# Fitting a minibinder to an archaeal RNA 2',3'-cyclic phosphodiesterase

The binder covers a surface made mostly of β-strands on the RNA 2',3'-cyclic phosphodiesterase of a Candidatus Woesearchaeota archaeon. Aromatic and polar side chains share this surface with several lysines and arginines, and loops line its edges. All structures and binding effects here are computed, so experiments could contradict them.

Target sequence: MIRLFIAIDLPKEIKSYLKVTQDEIIKKIDTRKTKIKWVAPKNIHQTLKFIGYIDETRLDDIKSKLKNIKFNNFKANLEKLSAFPTGNNIKVIFLEFKAPEIFTLKDKIDKELEGYGKEDDLFASHLTLGRLKSSQEKDKLSKILQEIKIEKKQFAINEITLFQSKLTKEGPIYTKIPF

The starting design, a helical minibinder of 77 residues: MTEEEALELINKYLKDLNLEKKSKEAKKVYEKYKKRGEEKKLIKKLNKILDFLEEIAYGSNINAEYKKEEELNELLQ

Backbone model:
Amino acid sequence: MIRLFIAIDLPKEIKSYLKVTQDEIIKKIDTRKTKIKWVAPKNIHQTLKFIGYIDETRLDDIKSKLKNIKFNNFKANLEKLSAFPTGNNIKVIFLEFKAPEIFTLKDKIDKELEGYGKEDDLFASHLTLGRLKSSQEKDKLSKILQEIKIEKKQFAINEITLFQSKLTKEGPIYTKIPF
Amino acid sequence: MTEEEALELINKYLKDLNLEKKSKEAKKVYEKYKKRGEEKKLIKKLNKILDFLEEIAYGSNINAEYKKEEELNELLQ
Repeated sequence: MIRLFIAIDLPKEIKSYLKVTQDEIIKKIDTRKTKIKWVAPKNIHQTLKFIGYIDETRLDDIKSKLKNIKFNNFKANLEKLSAFPTGNNIKVIFLEFKAPEIFTLKDKIDKELEGYGKEDDLFASHLTLGRLKSSQEKDKLSKILQEIKIEKKQFAINEITLFQSKLTKEGPIYTKIPF
Repeated sequence: MTEEEALELINKYLKDLNLEKKSKEAKKVYEKYKKRGEEKKLIKKLNKILDFLEEIAYGSNINAEYKKEEELNELLQ
């Protein structure tokens, strides 16, 4: 049995910038009153399809199908910090990016891997930075997220990555699987 | 991964996701299948729950966080 997902891995300079962004949030909050579980920058990615826990004998079929996916390189533009839900019940802090072609790529992946994973009706382009554990200052957190300006950075999306996930007590460990 | 290790991870991830109140239901699912001697069905069920919890934590769908609690409740039956 093997646990799999397909994602866009980020360039090193983008991961470094996401760390800077996390640190800017940390600097502006009172960490005694607002507790956030941060995603390690090395683990920040855009998931395209979650396959899940499957029989490893199916891995060669998945690799073969992934080889059929062809797409032209396109660019993604970082946009702004956001939170979900909006308002007073924030649970997720994320960075929005704009890449319209990603939806066509997502559709190709879903068609090619039909029968694997679940349909994702709510797919969106975003980079999760952290999850709110608790806060005594939710309104202040919301204002801080709106206050922080995101640099106009761009990155290329030129490949997709097959990841194996191994779940541990310290969190998931991701390993790239070549195809 | 053993059934016991899978349940420990489920409880860890429930805590990390602020869903710790669901730990009782996860334990009830574990004990139900153990009592029936259905170990193959148990490990499959626990891994479905783990897939869901990993997808919430690391998946692409951010606006479904609380709607996923209803789906989790179905898995815990």

The binder's first helix lies near target Lys37 and Leu167 to Lys169, while its third crosses target Arg3, Phe50 and Tyr53. A short loop then passes target Thr47 and His126, and the fourth helix meets target Phe84 and Phe94. Each variant makes substitutions in the running best, initially the starting design, and is compared with it.

## The third helix and the turn into the fourth

Glu54Arg/Ser60Glu is predicted to be severely damaging. The variant has no reliable modelled pose, so only the old contacts offer clues. Binder Glu54 forms a salt bridge with target Arg3, and Ser60 hydrogen-bonds to target Asp120. Each substitution would put a like charge beside that partner, although either might be enough to cause the decline.

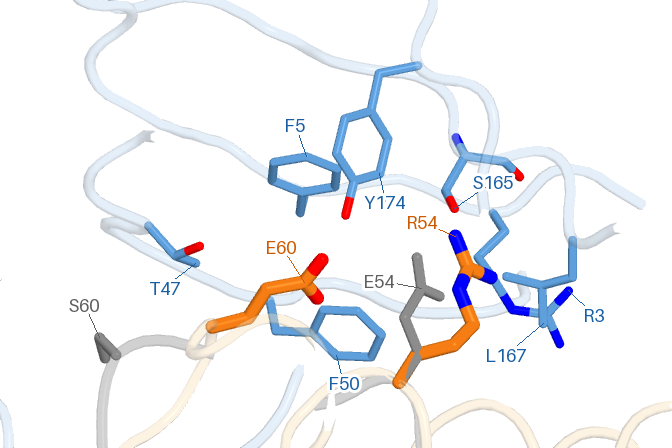
Glu54Arg/Ser60Glu laid onto the earlier pose near target Arg3, Thr47 and Phe50, with old side chains gray, new ones orange and target residues blue. These views use one predicted model apiece and draw its polar contacts as dashes; the text goes by what most predictions agree on, which may be fewer bonds.

With Glu54His/Asn63Ser, predicted affinity rises, and the variant becomes the running best. Binder His54 gives up the salt bridge but keeps the hydrogen bond to target Ser165 and the contacts with Phe50 and Leu167, and its ring also reaches target Pro172. Binder Ser63 leaves target Phe84 and hydrogen-bonds to Asp120. Either change could supply the gain, but the salt bridge at position 54 is evidently dispensable.

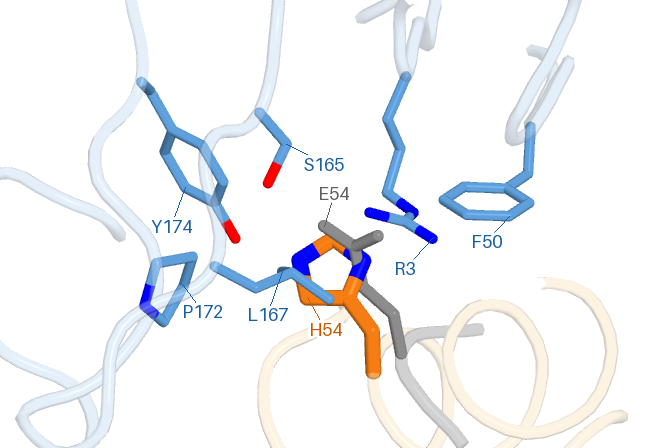
Glu54His among target Arg3, Phe50, Ser165, Leu167 and Pro172.

Tyr58Trp/Ile62Phe scores above the running best and replaces it. Binder Trp58 extends the old contact with target Pro172 to Gly171. Binder Phe62 still meets target Phe84, Phe94 and His126, and adds Leu122 and Ala124. Both larger side chains cover more of a mostly nonpolar surface, a plausible source of the improvement, though their shares cannot be separated.

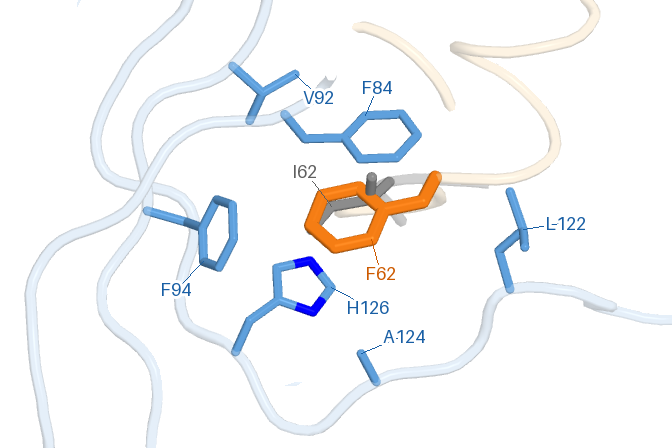
Ile62Phe with target Phe84, Phe94, Leu122, Ala124 and His126.

Gly59Glu/Glu65Met lowers predicted affinity and is dropped. In place of glycine's backbone bond to target Thr47, binder Glu59 hydrogen-bonds to target His45, Thr47 and Tyr174 and touches Phe5 and Phe50. Binder Met65 retains the packing of Glu65 but cannot pair with target Arg131. That lost salt bridge, or the cost of partly burying a carboxylate, may outweigh the new contacts.

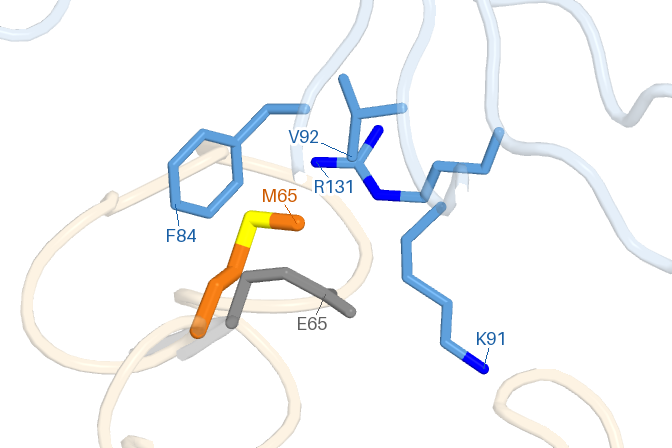
Glu65Met near target Phe84, Lys91, Val92 and Arg131.

## The aromatic patch and the basic flanks

Lys12Phe/Phe62Ala scores far below the running best. Binder Phe12 removes a positive charge near target Lys37 and rests against Lys169, which looks harmless. Binder Ala62, however, retains only a contact with target Phe94 and makes a backbone hydrogen bond to His126. Emptying the space the ring fills is the likelier cause, since a methyl group cannot span this patch.

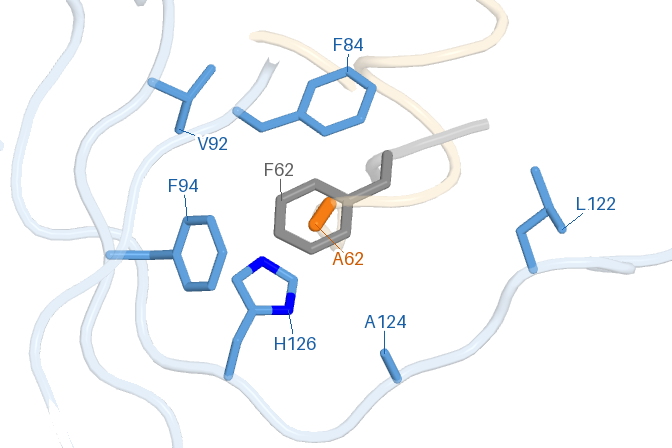
Phe62Ala beside target Phe84, Phe94, Leu122 and His126.

Predicted affinity falls sharply with Asn18Tyr/Leu50Val. Binder Tyr18 lies against target Lys133 without the hydrogen bond that asparagine makes to its backbone. Binder Val50, shorter than leucine, only grazes target Leu167, and Leu9 in the first helix loses touch with target Thr168 and Lys169. Both the missing bond and the looser packing could contribute.

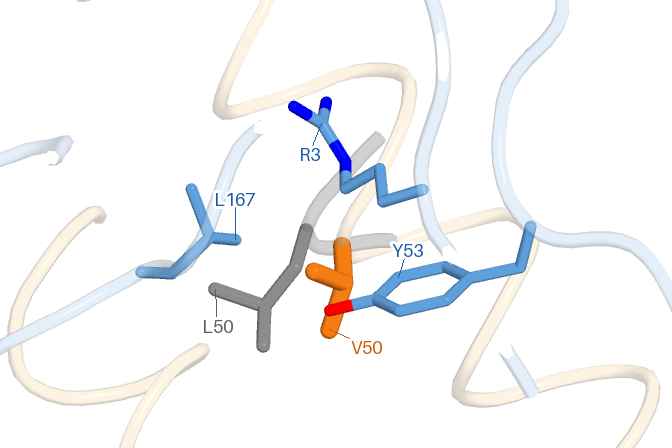
Leu50Val near target Arg3, Tyr53 and Leu167.

Ile56Val is predicted to be advantageous and is carried forward. Both binder residues hydrogen-bond to target Arg131 through the backbone, so the contacts do not explain why the smaller side chain does better.

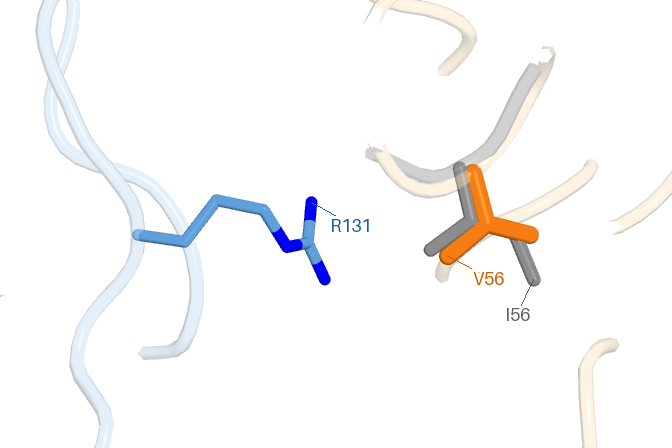
Ile56Val next to target Arg131.

For Lys12Tyr/Ala57Asp, the prediction is a large loss of affinity. Binder Tyr12 packs against target Lys169 and bonds to its backbone, while Asp57 gains a salt bridge with target Lys37 and a backbone bond to Arg131. Elsewhere, binder Leu9 and Tyr13 lose their contacts with target Thr168, and Gly59 its bond to Thr47. The bulkier residues may make their new contacts by displacing established ones.

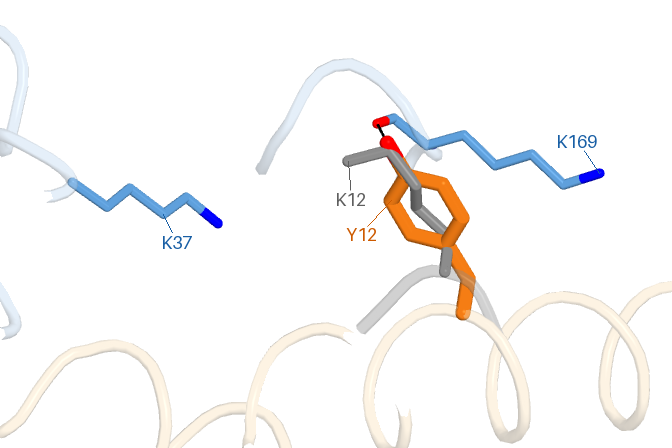
Lys12Tyr with target Lys37 and Lys169.

Asn47Leu/Asn73Ile scores below the running best. Binder Leu47 touches target Met1 and Tyr53 but loses the hydrogen bonds of Asn47 to target Arg3. Binder position 73 has no lasting contact with the target either way. This points to the loss of a polar partner for the arginine, although an effect of Ile73 on the binder's own fold remains possible.

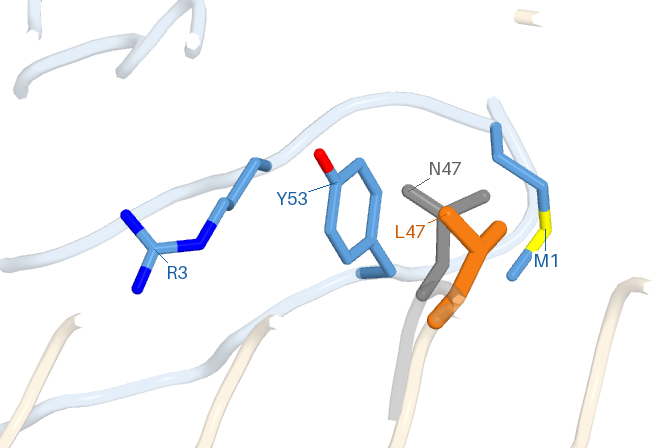
Asn47Leu near target Met1, Arg3 and Tyr53.

Asp16Glu/Asn47Pro is predicted to be highly damaging, and no trustworthy pose emerges. Binder Glu16 keeps the charge that pairs Asp16 with target Lys37, though on a longer side chain. Binder Pro47 removes the amide that bonds to target Arg3 and, lacking a backbone NH, could distort the third helix. Proline is the stronger suspect on chemical grounds.

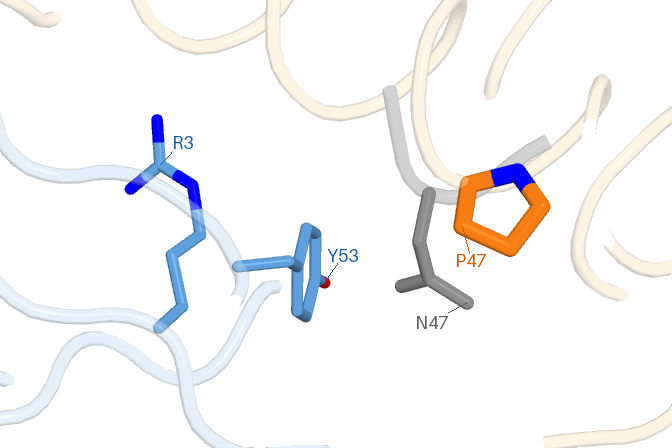
Asn47Pro beside target Arg3 and Tyr53.

Trp58Phe/Phe62Glu brings a steep fall in predicted affinity. Binder Phe58 keeps target Pro172 but no longer reaches Gly171. Binder Glu62 hydrogen-bonds to target His126 and touches Phe84, yet loses Phe94, Leu122 and Ala124. As with alanine at this position, a hydrogen bond seems a poor exchange for broad nonpolar contact, and glutamate would also have to shed water to enter the patch.

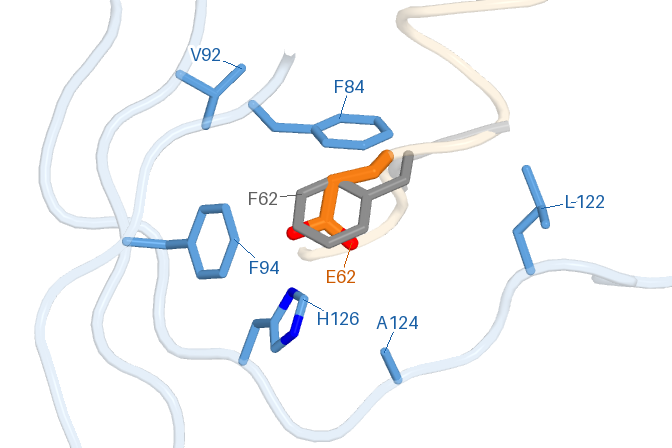
Phe62Glu among target Phe84, Phe94, Leu122, Ala124 and His126.

## Around target Leu167 and His126

Tyr13Ser/Ser60Thr is predicted to be damaging. Binder Tyr13 lies against target Leu167 and bonds to the backbone of Thr168, whereas serine makes no persistent contact. Binder Thr60 touches target Thr47 but gives up the hydrogen bonds of Ser60 to His126 and Thr128. Its branch close to the backbone may fit this loop poorly, though the missing tyrosine could equally account for the result.

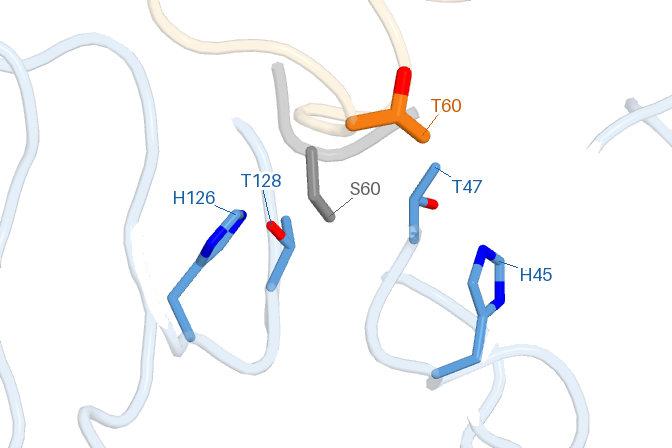
Ser60Thr near target His45, Thr47, His126 and Thr128.

Glu8Arg/Leu50Gln scores well below the running best. The charge reversal at binder position 8 removes a salt bridge with target Lys169. Binder Gln50 trades packing on target Leu167 for a hydrogen bond to Arg3, while binder Asn47 loses a bond to that same arginine. Valine and glutamine both weaken the Leu167 contact, suggesting that leucine suits position 50, but neither is tested alone.

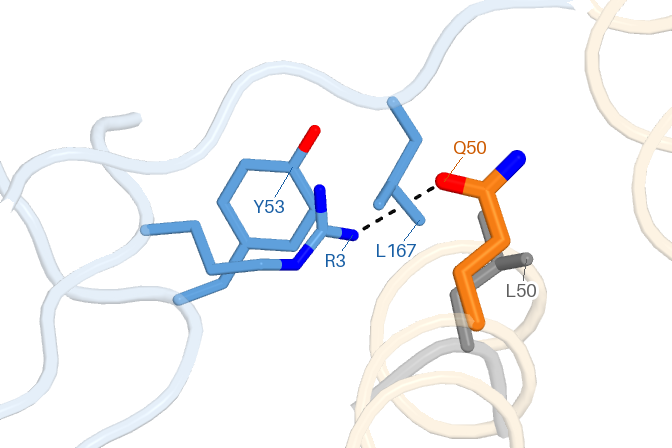
Leu50Gln with target Arg3, Tyr53 and Leu167.

Predicted affinity falls with Lys12Arg/Ala57Ser. Binder Arg12 packs against target Lys169 and bonds to its backbone, while Ser57, like alanine, only brushes target Arg131. The contacts offer no clear reason for the decline, though arginine does keep a positive charge in a basic neighbourhood.

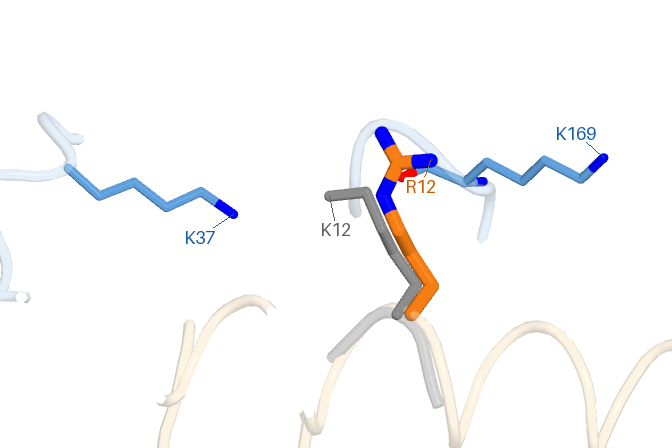
Lys12Arg near target Lys37 and Lys169.

Lys12Thr/Ser60Asn raises predicted affinity and becomes the running best. Binder Thr12 removes the like charge near target Lys37 and makes only faint contact with Lys169. Binder Asn60 hydrogen-bonds to the backbones of target His45, His126 and Thr128, and also to the side chains of the latter two. An amide can both donate and accept hydrogen bonds and reaches farther than a serine hydroxyl, which seems to suit this polar site. Relief of repulsion at position 12 may help too.

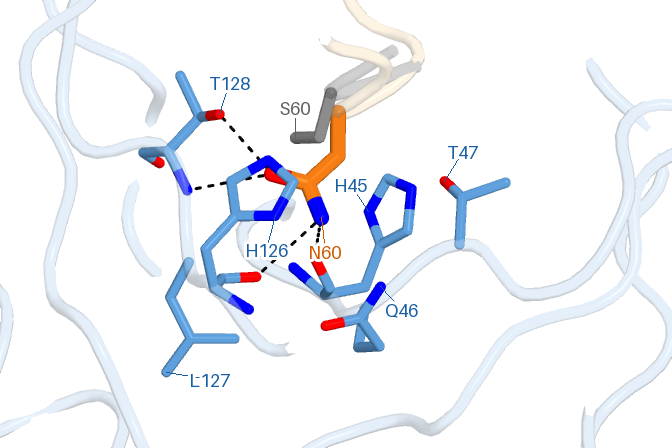
Ser60Asn among target His45, Thr47, His126 and Thr128.

## The rim of the interface

Glu8Leu/Tyr13Arg is predicted to be strongly damaging. Binder Leu8 cannot form the salt bridge with target Lys169, and Arg13 keeps the bond to the backbone of target Thr168 but loses the packing on Leu167. Binder Leu9 also parts from target Thr168 and Lys169, and Asp16 from Lys37. The first helix appears to loosen as it becomes more positive beside these lysines.

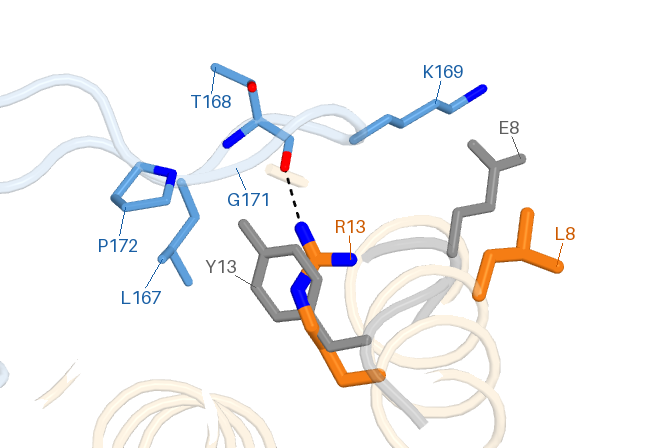
Glu8Leu/Tyr13Arg along target Leu167, Thr168 and Lys169.

Ser63Glu scores below the running best. Binder Ser63 hydrogen-bonds to target Asp120 and the backbone of Asp121 and Leu122. Glutamate keeps only the bond to Asp121 and brings its charge close to both aspartates, and binder Lys67 loses its salt bridge with target Asp121. This substitution is made alone, and repulsion from the acidic loop is the natural explanation.

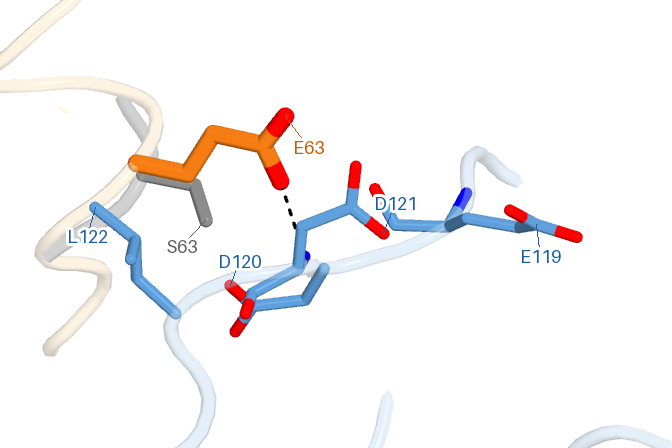
Ser63Glu beside target Asp120, Asp121 and Leu122.

Asn18Ser reduces predicted affinity. Binder Asn18 hydrogen-bonds to the backbone of target Lys133, which the shorter serine scarcely reaches. The tyrosine tried earlier loses the same bond, so the length and polarity of asparagine both seem to matter.

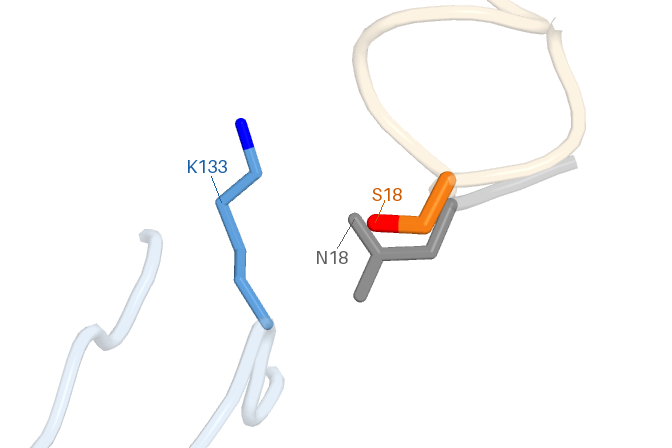
Asn18Ser next to target Lys133.

## What this surface asks of a binder

The overall best design carries Lys12Thr/Glu54His/Ile56Val/Tyr58Trp/Ser60Asn/Ile62Phe/Asn63Ser. It scores far above the starting design, and its interface is modelled with confidence.

Final sequence: MTEEEALELINTYLKDLNLEKKSKEAKKVYEKYKKRGEEKKLIKKLNKILDFLHEVAWGNNFSAEYKKEEELNELLQ

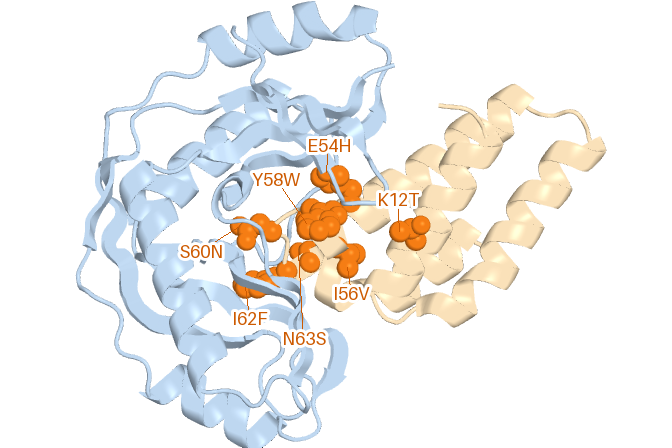
The whole final complex, with the target pale blue, the binder pale orange and the side chains that differ from the start as orange spheres.

The predictions favor rings and nonpolar side chains large enough to cover the target's hydrophobic patches. Binder Phe62 spans the patch around target Phe84 and Phe94, and Trp58 covers target Gly171 and Pro172. Binder Leu9, Tyr13, Leu50 and His54 gather around target Leu167. Valine is preferred to isoleucine at binder position 56, for no evident reason.

At polar sites, they favor neutral side chains of matching reach: binder Asn60 by target His45, His126 and Thr128, Asn18 at the backbone of target Lys133, Asn47 by target Arg3, and Ser63 against the acidic loop. The small, uncharged Thr12 sits near the target's lysines. The best design also keeps binder Glu8, Asp16, Asp51 and Glu65 opposite target Lys169, Lys37, Arg3 and Arg131, respectively, although Asp51 is never varied.

The predictions argue against a small or charged residue at binder position 62, a shorter or polar one at 50, proline at 47, an acid at 63 and added positive charge on the first helix's binding face. Most of these preferences are inferred from paired substitutions, and only those at positions 18, 56 and 63 have single substitutions behind them. Across this surface, the models favor new hydrogen bonds and salt bridges that leave the surrounding fit intact.